The target is a ribonucleoside-diphosphate reductase from Alphaproteobacteria, possibly a single domain of it. Its binding site spans strands of mixed charged and hydrophobic character, a helical face rich in acidic residues, and nearby loops.

Target sequence: MTSTARTRLPHRRPVVTEKIDAFGKALFISAGLDPATGQVQEVFFAGGKEGSAMDAIMADVGVVISVALQHGVPAEALARSIARIPLSPLRPEDLDGRPVATVPASPVGATLDWIIEIGATAKESGHG

The starting binder is an antibody Fv: VH: QITLKESGPTLVKPTQTLTLTCTVSGFSLRVANVHWIRQPPGKALEWLGVIKPDDDTTYNAAFMSRLTITKDNSKNQVVLTMNNMDPVDTATYYCARGRRYSKLLAYWGQGTLVTVSS VL: DIQMTQSPSSLSASVGDRVTITCKASQDIDSDLAWYQQKPGKAPKLLINNAIPENLGVPDRFSGSGYGTDFTFTISSLQPEDIATYFCQQYDELPLTFGQGTKLEIK

Co-folded model of the target and the binder:
Amino acid sequence: MTSTARTRLPHRRPVVTEKIDAFGKALFISAGLDPATGQVQEVFFAGGKEGSAMDAIMADVGVVISVALQHGVPAEALARSIARIPLSPLRPEDLDGRPVATVPASPVGATLDWIIEIGATAKESGHG
Amino acid sequence: QITLKESGPTLVKPTQTLTLTCTVSGFSLRVANVHWIRQPPGKALEWLGVIKPDDDTTYNAAFMSRLTITKDNSKNQVVLTMNNMDPVDTATYYCARGRRYSKLLAYWGQGTLVTVSS
Amino acid sequence: DIQMTQSPSSLSASVGDRVTITCKASQDIDSDLAWYQQKPGKAPKLLINNAIPENLGVPDRFSGSGYGTDFTFTISSLQPEDIATYFCQQYDELPLTFGQGTKLEIK
Repeated sequence: MTSTARTRLPHRRPVVTEKIDAFGKALFISAGLDPATGQVQEVFFAGGKEGSAMDAIMADVGVVISVALQHGVPAEALARSIARIPLSPLRPEDLDGRPVATVPASPVGATLDWIIEIGATAKESGHG
Repeated sequence: QITLKESGPTLVKPTQTLTLTCTVSGFSLRVANVHWIRQPPGKALEWLGVIKPDDDTTYNAAFMSRLTITKDNSKNQVVLTMNNMDPVDTATYYCARGRRYSKLLAYWGQGTLVTVSS
Repeated sequence: DIQMTQSPSSLSASVGDRVTITCKASQDIDSDLAWYQQKPGKAPKLLINNAIPENLGVPDRFSGSGYGTDFTFTISSLQPEDIATYFCQQYDELPLTFGQGTKLEIK
């Protein structure tokens, strides 16, 4: 992989903030978007009031994801190797040889799924 | 592109059963909740219920005795069935979903007006 | 069920005015409140989530604030295209419940 120059967002940029629920934890996620492309280039987690180890881990995850995105790594590429588990229980359509539906195994995967959806939605709505 | 579209009859007689279909595109029903909401003319939105990826449902208690929500993942369809329709059930009916893992209703269908009259 | 009381029910204002709409929840919902815009014959459009964040594609003049039971939606400088009905909605628990709406008109 060829390293690319880091793209930093302008001071004022579109931001999407949302509470999501993953694995019994509420995550308050903010995504900063590149105004020219509509793609997510940074993600932040609003700190938990309790300062838990999970809150600290997710804050660092946000930094790592942001740096990767700003170096041109697509969110889909980041998500490709992040763990997923089958959506349970199995259904009749799951028995016909099609891939089994999956969900993220951790809040990190949930975050990446959310980022990917935001980027897809921003591209569609931003051009009207 | 995530889309939802409601379809079904626009006129129903009192006591009849309403069946509406929400056809979805751009996402799998295996990973997202789908809600049904209605809006009587000139009145507030009323939440009817939700169906989850595992087919678990939650209904508004005011409607649960006559309301059923089902889905077919392979057809990308969510079906609302409401028995014993009455003129007060005249409303625009919407299906909607949140962004992933969210209860915020960011994606709405265009709605379908159902009139209940003789 | 969580009751959402919205005021005023209708509002008339001039272009450029600051517009304020309030919503009160019957119990503490933390910040789990959203604001929607609905134009005639159209589905609701989500404008504000978690009381304060800008939503994607939403003009900067729209904002929300509040925590607990009392929430405020503000349009800092009213524009002609803002004519619509505005609703609050709690998403703290099911059933999801909505304010009765505020019909906004230009004088």

All structures and outcomes here come from computational prediction, and none has been measured in an experiment. Binder residues are marked VH or VL, and numbering runs sequentially along each chain.

## Variant 1: VL position 53

What does VL Pro53→Tyr do in CDR-L2? The variant is predicted to bind much more tightly than the start and becomes the running best. Proline makes no steady contact, whereas tyrosine packs against target Thr17 and Phe28. Covering this strand surface with a ring probably outweighs the salt bridges lost by VH Arg30 and VH Asp55.

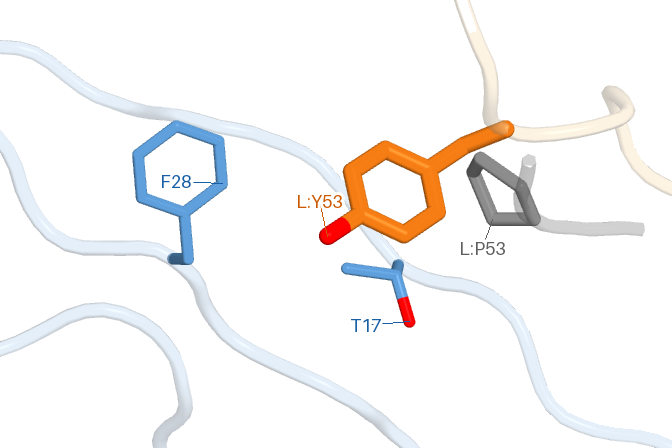
VL Pro53→Tyr, with the old side chain in gray, the new one in orange, and target Thr17 and Phe28 in blue. The close-ups each come from a single predicted structure, whose polar contacts are dashed; the text counts only contacts that most of the models share.

## Variant 2: VH position 99

How does VH Arg99→Tyr fare in CDR-H3? It is predicted to bind far more weakly than the running best. The arginine forms a salt bridge with target Glu18 and lies against Glu117 and Ile118. Losing a positive charge among these acids is a plausible cause, but the variant cannot be placed reliably, so its contacts are unknown.

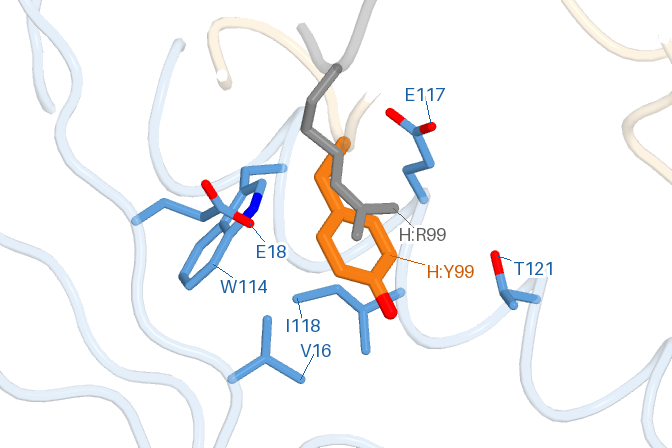
VH Arg99→Tyr near target Glu18, Trp114, Glu117 and Ile118.

## Variant 3: VL position 53

What follows from VL Tyr53→Met? Predicted binding is much weaker, so tyrosine stays. Methionine keeps the contact with target Thr17 but loses Phe28, which suggests that a broad aromatic ring spans the pair better than a slender, flexible chain.

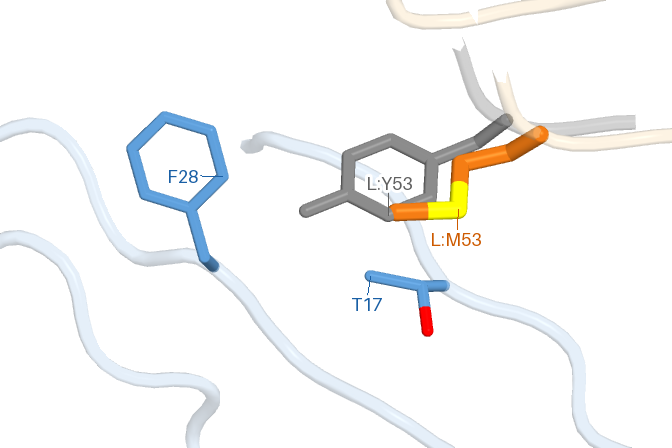
VL Tyr53→Met beside target Thr17 and Phe28.

## Variant 4: VL position 50

What happens with VL Asn50→Arg, also in CDR-L2? This variant is predicted to bind more weakly. Like asparagine, arginine touches target Phe28, but it also brings a positive charge close to target Lys19, and VL Tyr53 loses its own Phe28 contact. Both repulsion and disturbed packing may contribute.

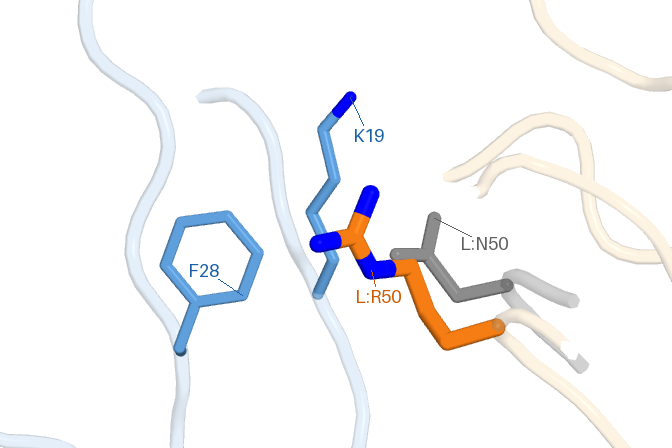
VL Asn50→Arg with target Lys19 and Phe28.

## Variant 5: VL position 31

Does VL Ser31→Ile in CDR-L1 alter binding? Predicted binding is about the same, and serine is retained. Serine only grazes target Phe28, while isoleucine packs against it, and VL Asn50 gains a hydrogen bond to the target's Lys19 backbone. These added contacts bring no clear benefit.

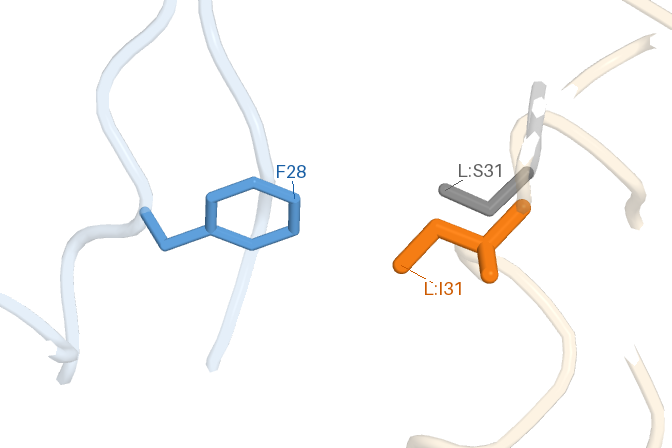
VL Ser31→Ile next to target Phe28.

## Variant 6: VL position 56

How does the design respond to VL Leu56→Thr in CDR-L2? It is predicted to bind more weakly. Leucine reaches both Val16 on a target strand and Ala122 on the helix, but threonine reaches only Val16. The shorter, more polar side chain probably covers this hydrophobic patch less well.

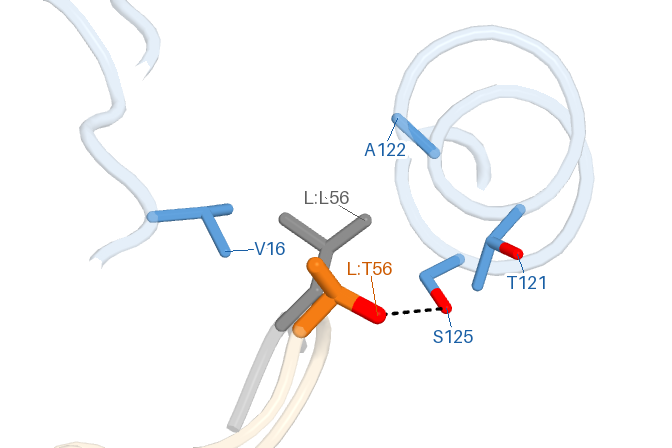
VL Leu56→Thr among target Val16, Thr121, Ala122 and Ser125.

## Variant 7: VH position 100

What is the effect of VH Arg100→Leu in CDR-H3? The variant is predicted to bind more tightly and takes over as the running best. Arginine forms a salt bridge with target Asp113 but also sits near the positive target Arg84. Leucine preserves the packing against target Asp113 and Glu117 without any charge, so relief from repulsion may be worth more than the lost bridge.

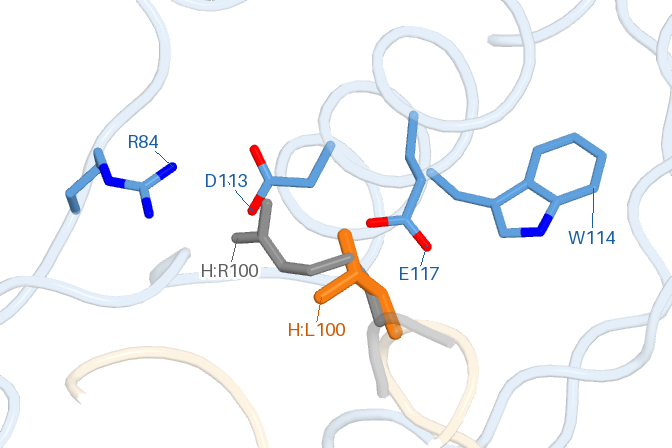
VH Arg100→Leu with target Arg84, Asp113, Trp114 and Glu117.

## Variant 8: VL position 31

What does a negative charge do, with VL Ser31→Asp? Predicted binding is essentially unchanged, so the mutation is not kept. Where serine hardly meets target Phe28, aspartate rests against it and forms a salt bridge with target Lys19. The cost of stripping water from the charges may cancel that gain.

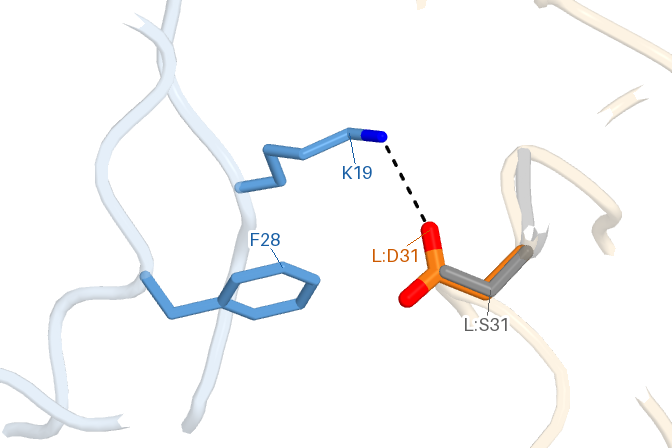
VL Ser31→Asp beside target Lys19 and Phe28.

## Variant 9: VH position 99 and VL position 56

How do VH Arg99→Met and VL Leu56→Ile behave together? The double variant is predicted to bind far more weakly. Methionine still touches target Glu18 but loses the salt bridge and the contact with Ile118. Isoleucine keeps target Val16 and Ala122 while losing Thr121. The missing charge is a reasonable suspect, although this variant cannot separate the two mutations.

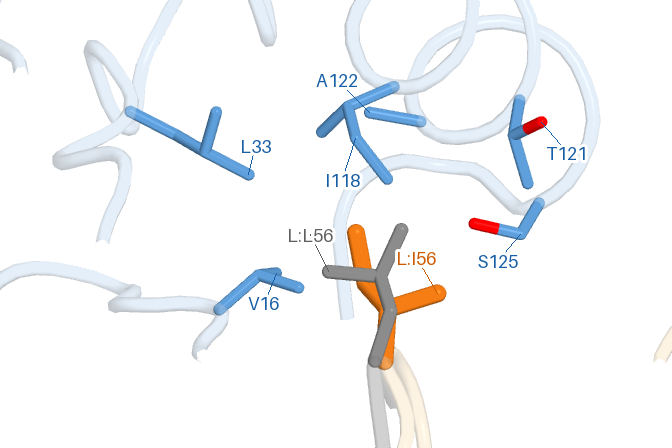
VL Leu56→Ile near target Val16, Leu33, Thr121 and Ala122.

## Variant 10: VH positions 53 and 99

What comes of pairing VH Pro53→Tyr in CDR-H2 with VH Arg99→Tyr? Much weaker binding is predicted. In the running best, the proline rests on target Leu87 and the arginine pairs with target Glu18. The variant has no reliable modelled arrangement to compare. VH Arg99→Tyr already does badly alone, so little can be inferred about VH position 53.

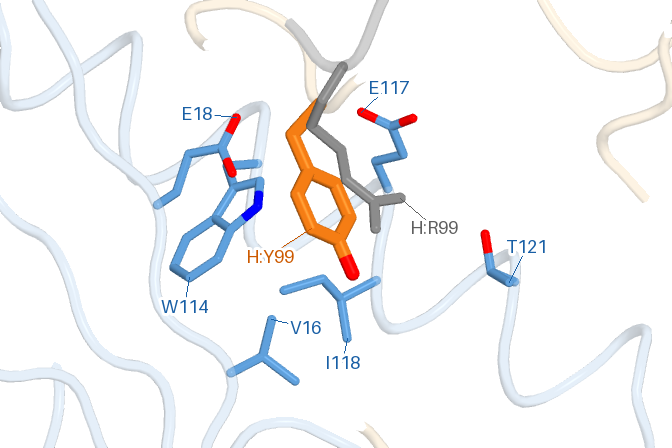
VH Arg99→Tyr with target Val16, Glu18, Glu117 and Ile118.

## Variant 11: VH positions 30 and 98

What happens when VH Arg30→Leu in CDR-H1 accompanies VH Gly98→Asp in CDR-H3? The design is predicted to bind more tightly, and both mutations enter the running best. Arginine touches only target Ala101, whereas leucine lies along Pro99, Val100 and Ala101, a nonpolar loop segment that plausibly suits it. VH Asp54 also gains contacts with target Leu87 and Ser88.

Neither glycine nor aspartate at VH position 98 makes a steady target contact. An indirect effect on loop shape remains possible, so the credit belongs to the pair.

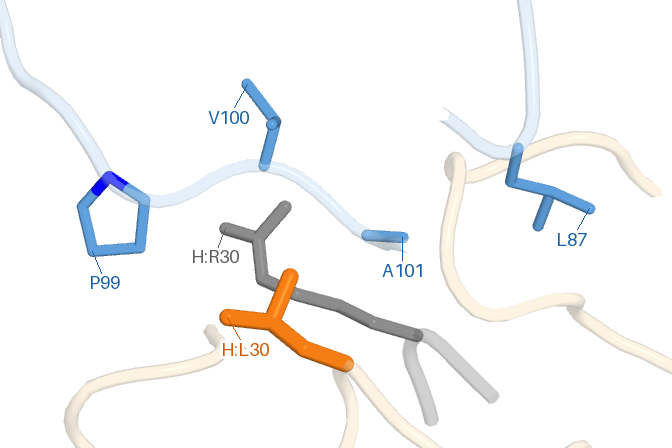
VH Arg30→Leu with target Leu87, Pro99, Val100 and Ala101.

## Variant 12: VH position 104

How does VH Leu104→Arg in CDR-H3 compare? It is predicted to bind more weakly than the running best. Leucine just brushes target Glu18, while arginine forms a salt bridge with it and a hydrogen bond to the target's Lys19 backbone. VL Asn50 meanwhile trades target Phe28 for Lys19. The contacts do not readily explain the result, though burying another charge may be costly.

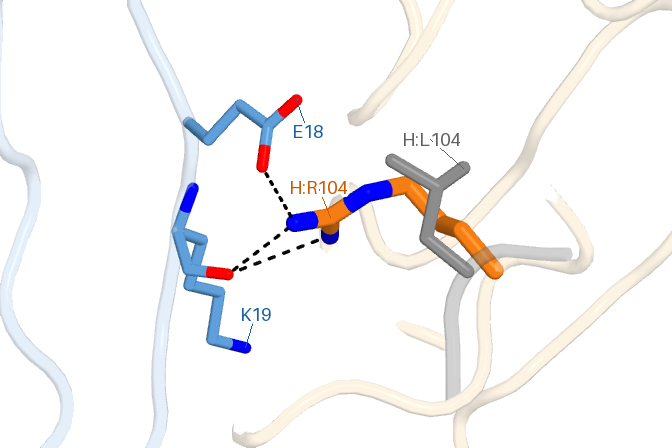
VH Leu104→Arg beside target Glu18 and Lys19.

## Variant 13: VH position 99 and VL position 53

What do VH Arg99→Ala and VL Tyr53→Asn do in combination? Predicted binding becomes far weaker. Alanine scarcely reaches target Glu18, giving up arginine's salt bridge and helix contacts. Asparagine keeps target Thr17 but loses Phe28, and the binder shifts on the target. Other mutations at each position are damaging alone, so both may contribute here.

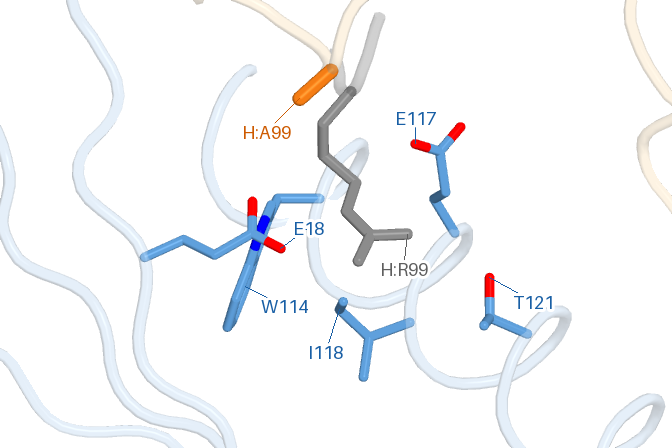
VH Arg99→Ala near target Glu18, Glu117 and Ile118.

## Variant 14: VH position 101

Where does VH Tyr101→Met in CDR-H3 leave the design? It is predicted to bind more weakly. Methionine retains the packing with target Ile20, Pro104 and Ala110 and the backbone hydrogen bond with Asp21, and it adds Ala22. However, tyrosine's packing and hydrogen bond with target Asp113 disappear. This pocket seems to prefer a hydrophobic ring with a polar tip.

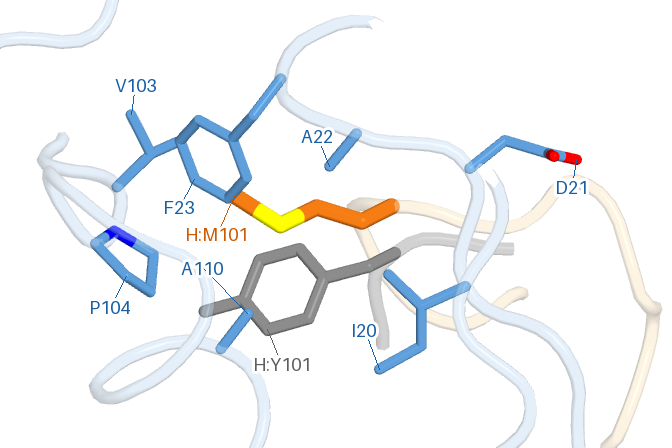
VH Tyr101→Met among target Ile20, Asp21, Ala22, Pro104 and Ala110.

## Variant 15: VH position 99 and VL position 50

What results from VH Arg99→Phe together with VL Asn50→Asp? The variant is predicted to bind much more weakly. Phenylalanine keeps arginine's packing partners, target Glu18, Glu117 and Ile118, and adds Trp114, but cannot form the salt bridge. Aspartate stays against target Phe28 and adds a hydrogen bond to the Lys19 backbone. The lost bridge looks the likelier cause, though this pair alone cannot establish it.

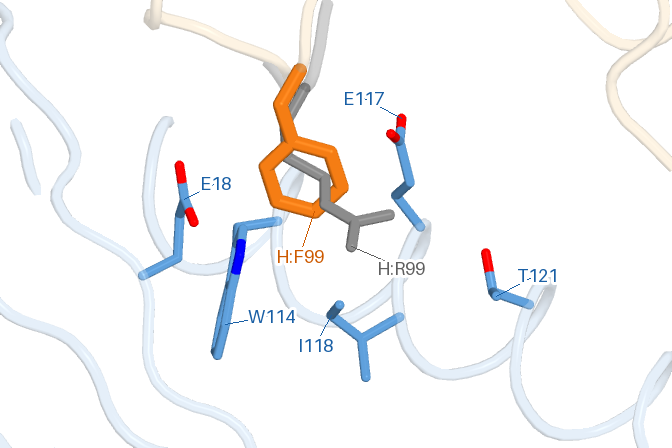
VH Arg99→Phe with target Glu18, Trp114, Glu117 and Ile118.

## Variant 16: VH positions 102 and 107

How does CDR-H3 take VH Ser102→Tyr plus VH Tyr107→Arg? The prediction is for far weaker binding. Serine has little contact, and the tyrosine replacing it packs against target Glu18 and Trp114. At VH position 107, arginine keeps the hydrogen bond to target Thr121 but loses both the hydrogen bond and the packing with Glu117.

VH Arg99 also loses target Ile118, and VH Leu100 loses target Asp113. Crowding within the loop, the lost Glu117 contacts, or both could be responsible.

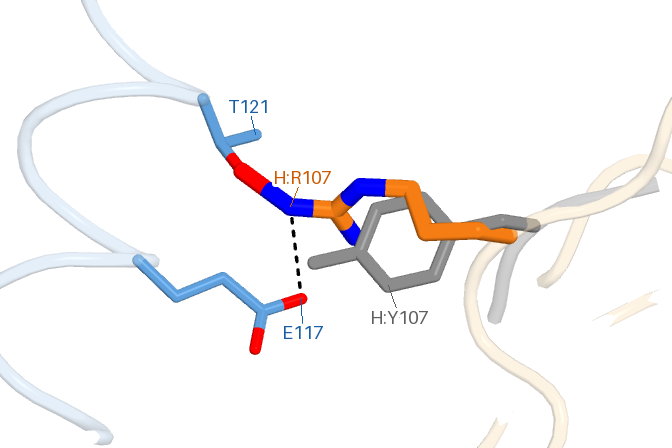
VH Tyr107→Arg beside target Glu117 and Thr121.

## Variant 17: VL position 50

What does VL Asn50→Asp do by itself? It is predicted to bind about as tightly as the running best, which stays in place. Aspartate keeps the contact with target Phe28, touches Lys19 and forms a hydrogen bond to its backbone. This neutral result points to VH Arg99→Phe as the main cause of the loss in variant 15.

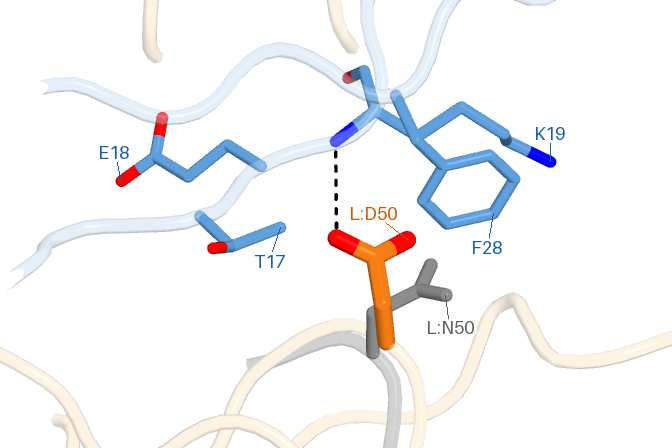
VL Asn50→Asp with target Thr17, Glu18, Lys19 and Phe28.

## The overall best design

Variant 11 is the best of the series and is predicted to bind much more tightly than the start, with a confidently modelled interface. It carries VL Pro53→Tyr, VH Arg100→Leu, VH Arg30→Leu and VH Gly98→Asp.

Final sequence: VH: QITLKESGPTLVKPTQTLTLTCTVSGFSLLVANVHWIRQPPGKALEWLGVIKPDDDTTYNAAFMSRLTITKDNSKNQVVLTMNNMDPVDTATYYCARDRLYSKLLAYWGQGTLVTVSS VL: DIQMTQSPSSLSASVGDRVTITCKASQDIDSDLAWYQQKPGKAPKLLINNAIYENLGVPDRFSGSGYGTDFTFTISSLQPEDIATYFCQQYDELPLTFGQGTKLEIK

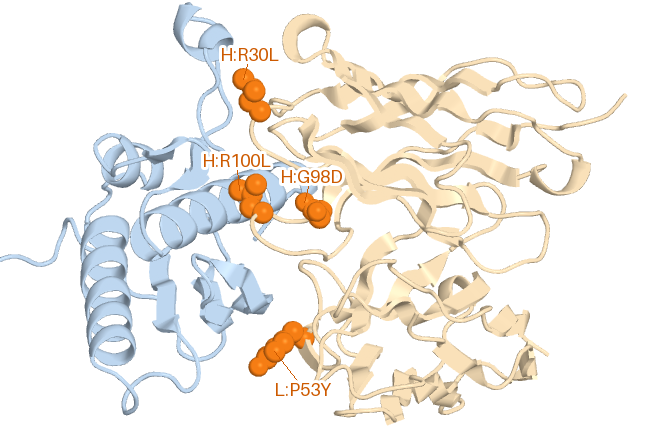
The final complex, with the target in pale blue, the binder in pale orange, and side chains that differ from the start as orange spheres.

## What this target wants

The predictions favor an interface carried by CDR-H3 and CDR-L2. At VH position 99 they favor arginine, paired with target Glu18: every variant that replaces it has much weaker predicted binding, even when the packing survives. They favor tyrosine at VL position 53, spanning target Thr17 and Phe28, and at VH position 101, combining hydrophobic packing with a hydrogen bond to target Asp113. VH Tyr107 also looks worth keeping, though it is changed only as part of a pair.

Leucine is favored at VL position 56, between target Val16 and Ala122, and at VH position 100, near target Arg84. VH Leu30, against the target's nonpolar loop, is supported only together with VH Asp98.

The predictions argue against arginine at VL position 50 or VH position 100, where it meets a positive target residue, and at VH position 104, despite the extra salt bridge. Isoleucine or aspartate at VL position 31 and aspartate at VL position 50 are tolerated, but their added contacts bring no clear gain in predicted binding.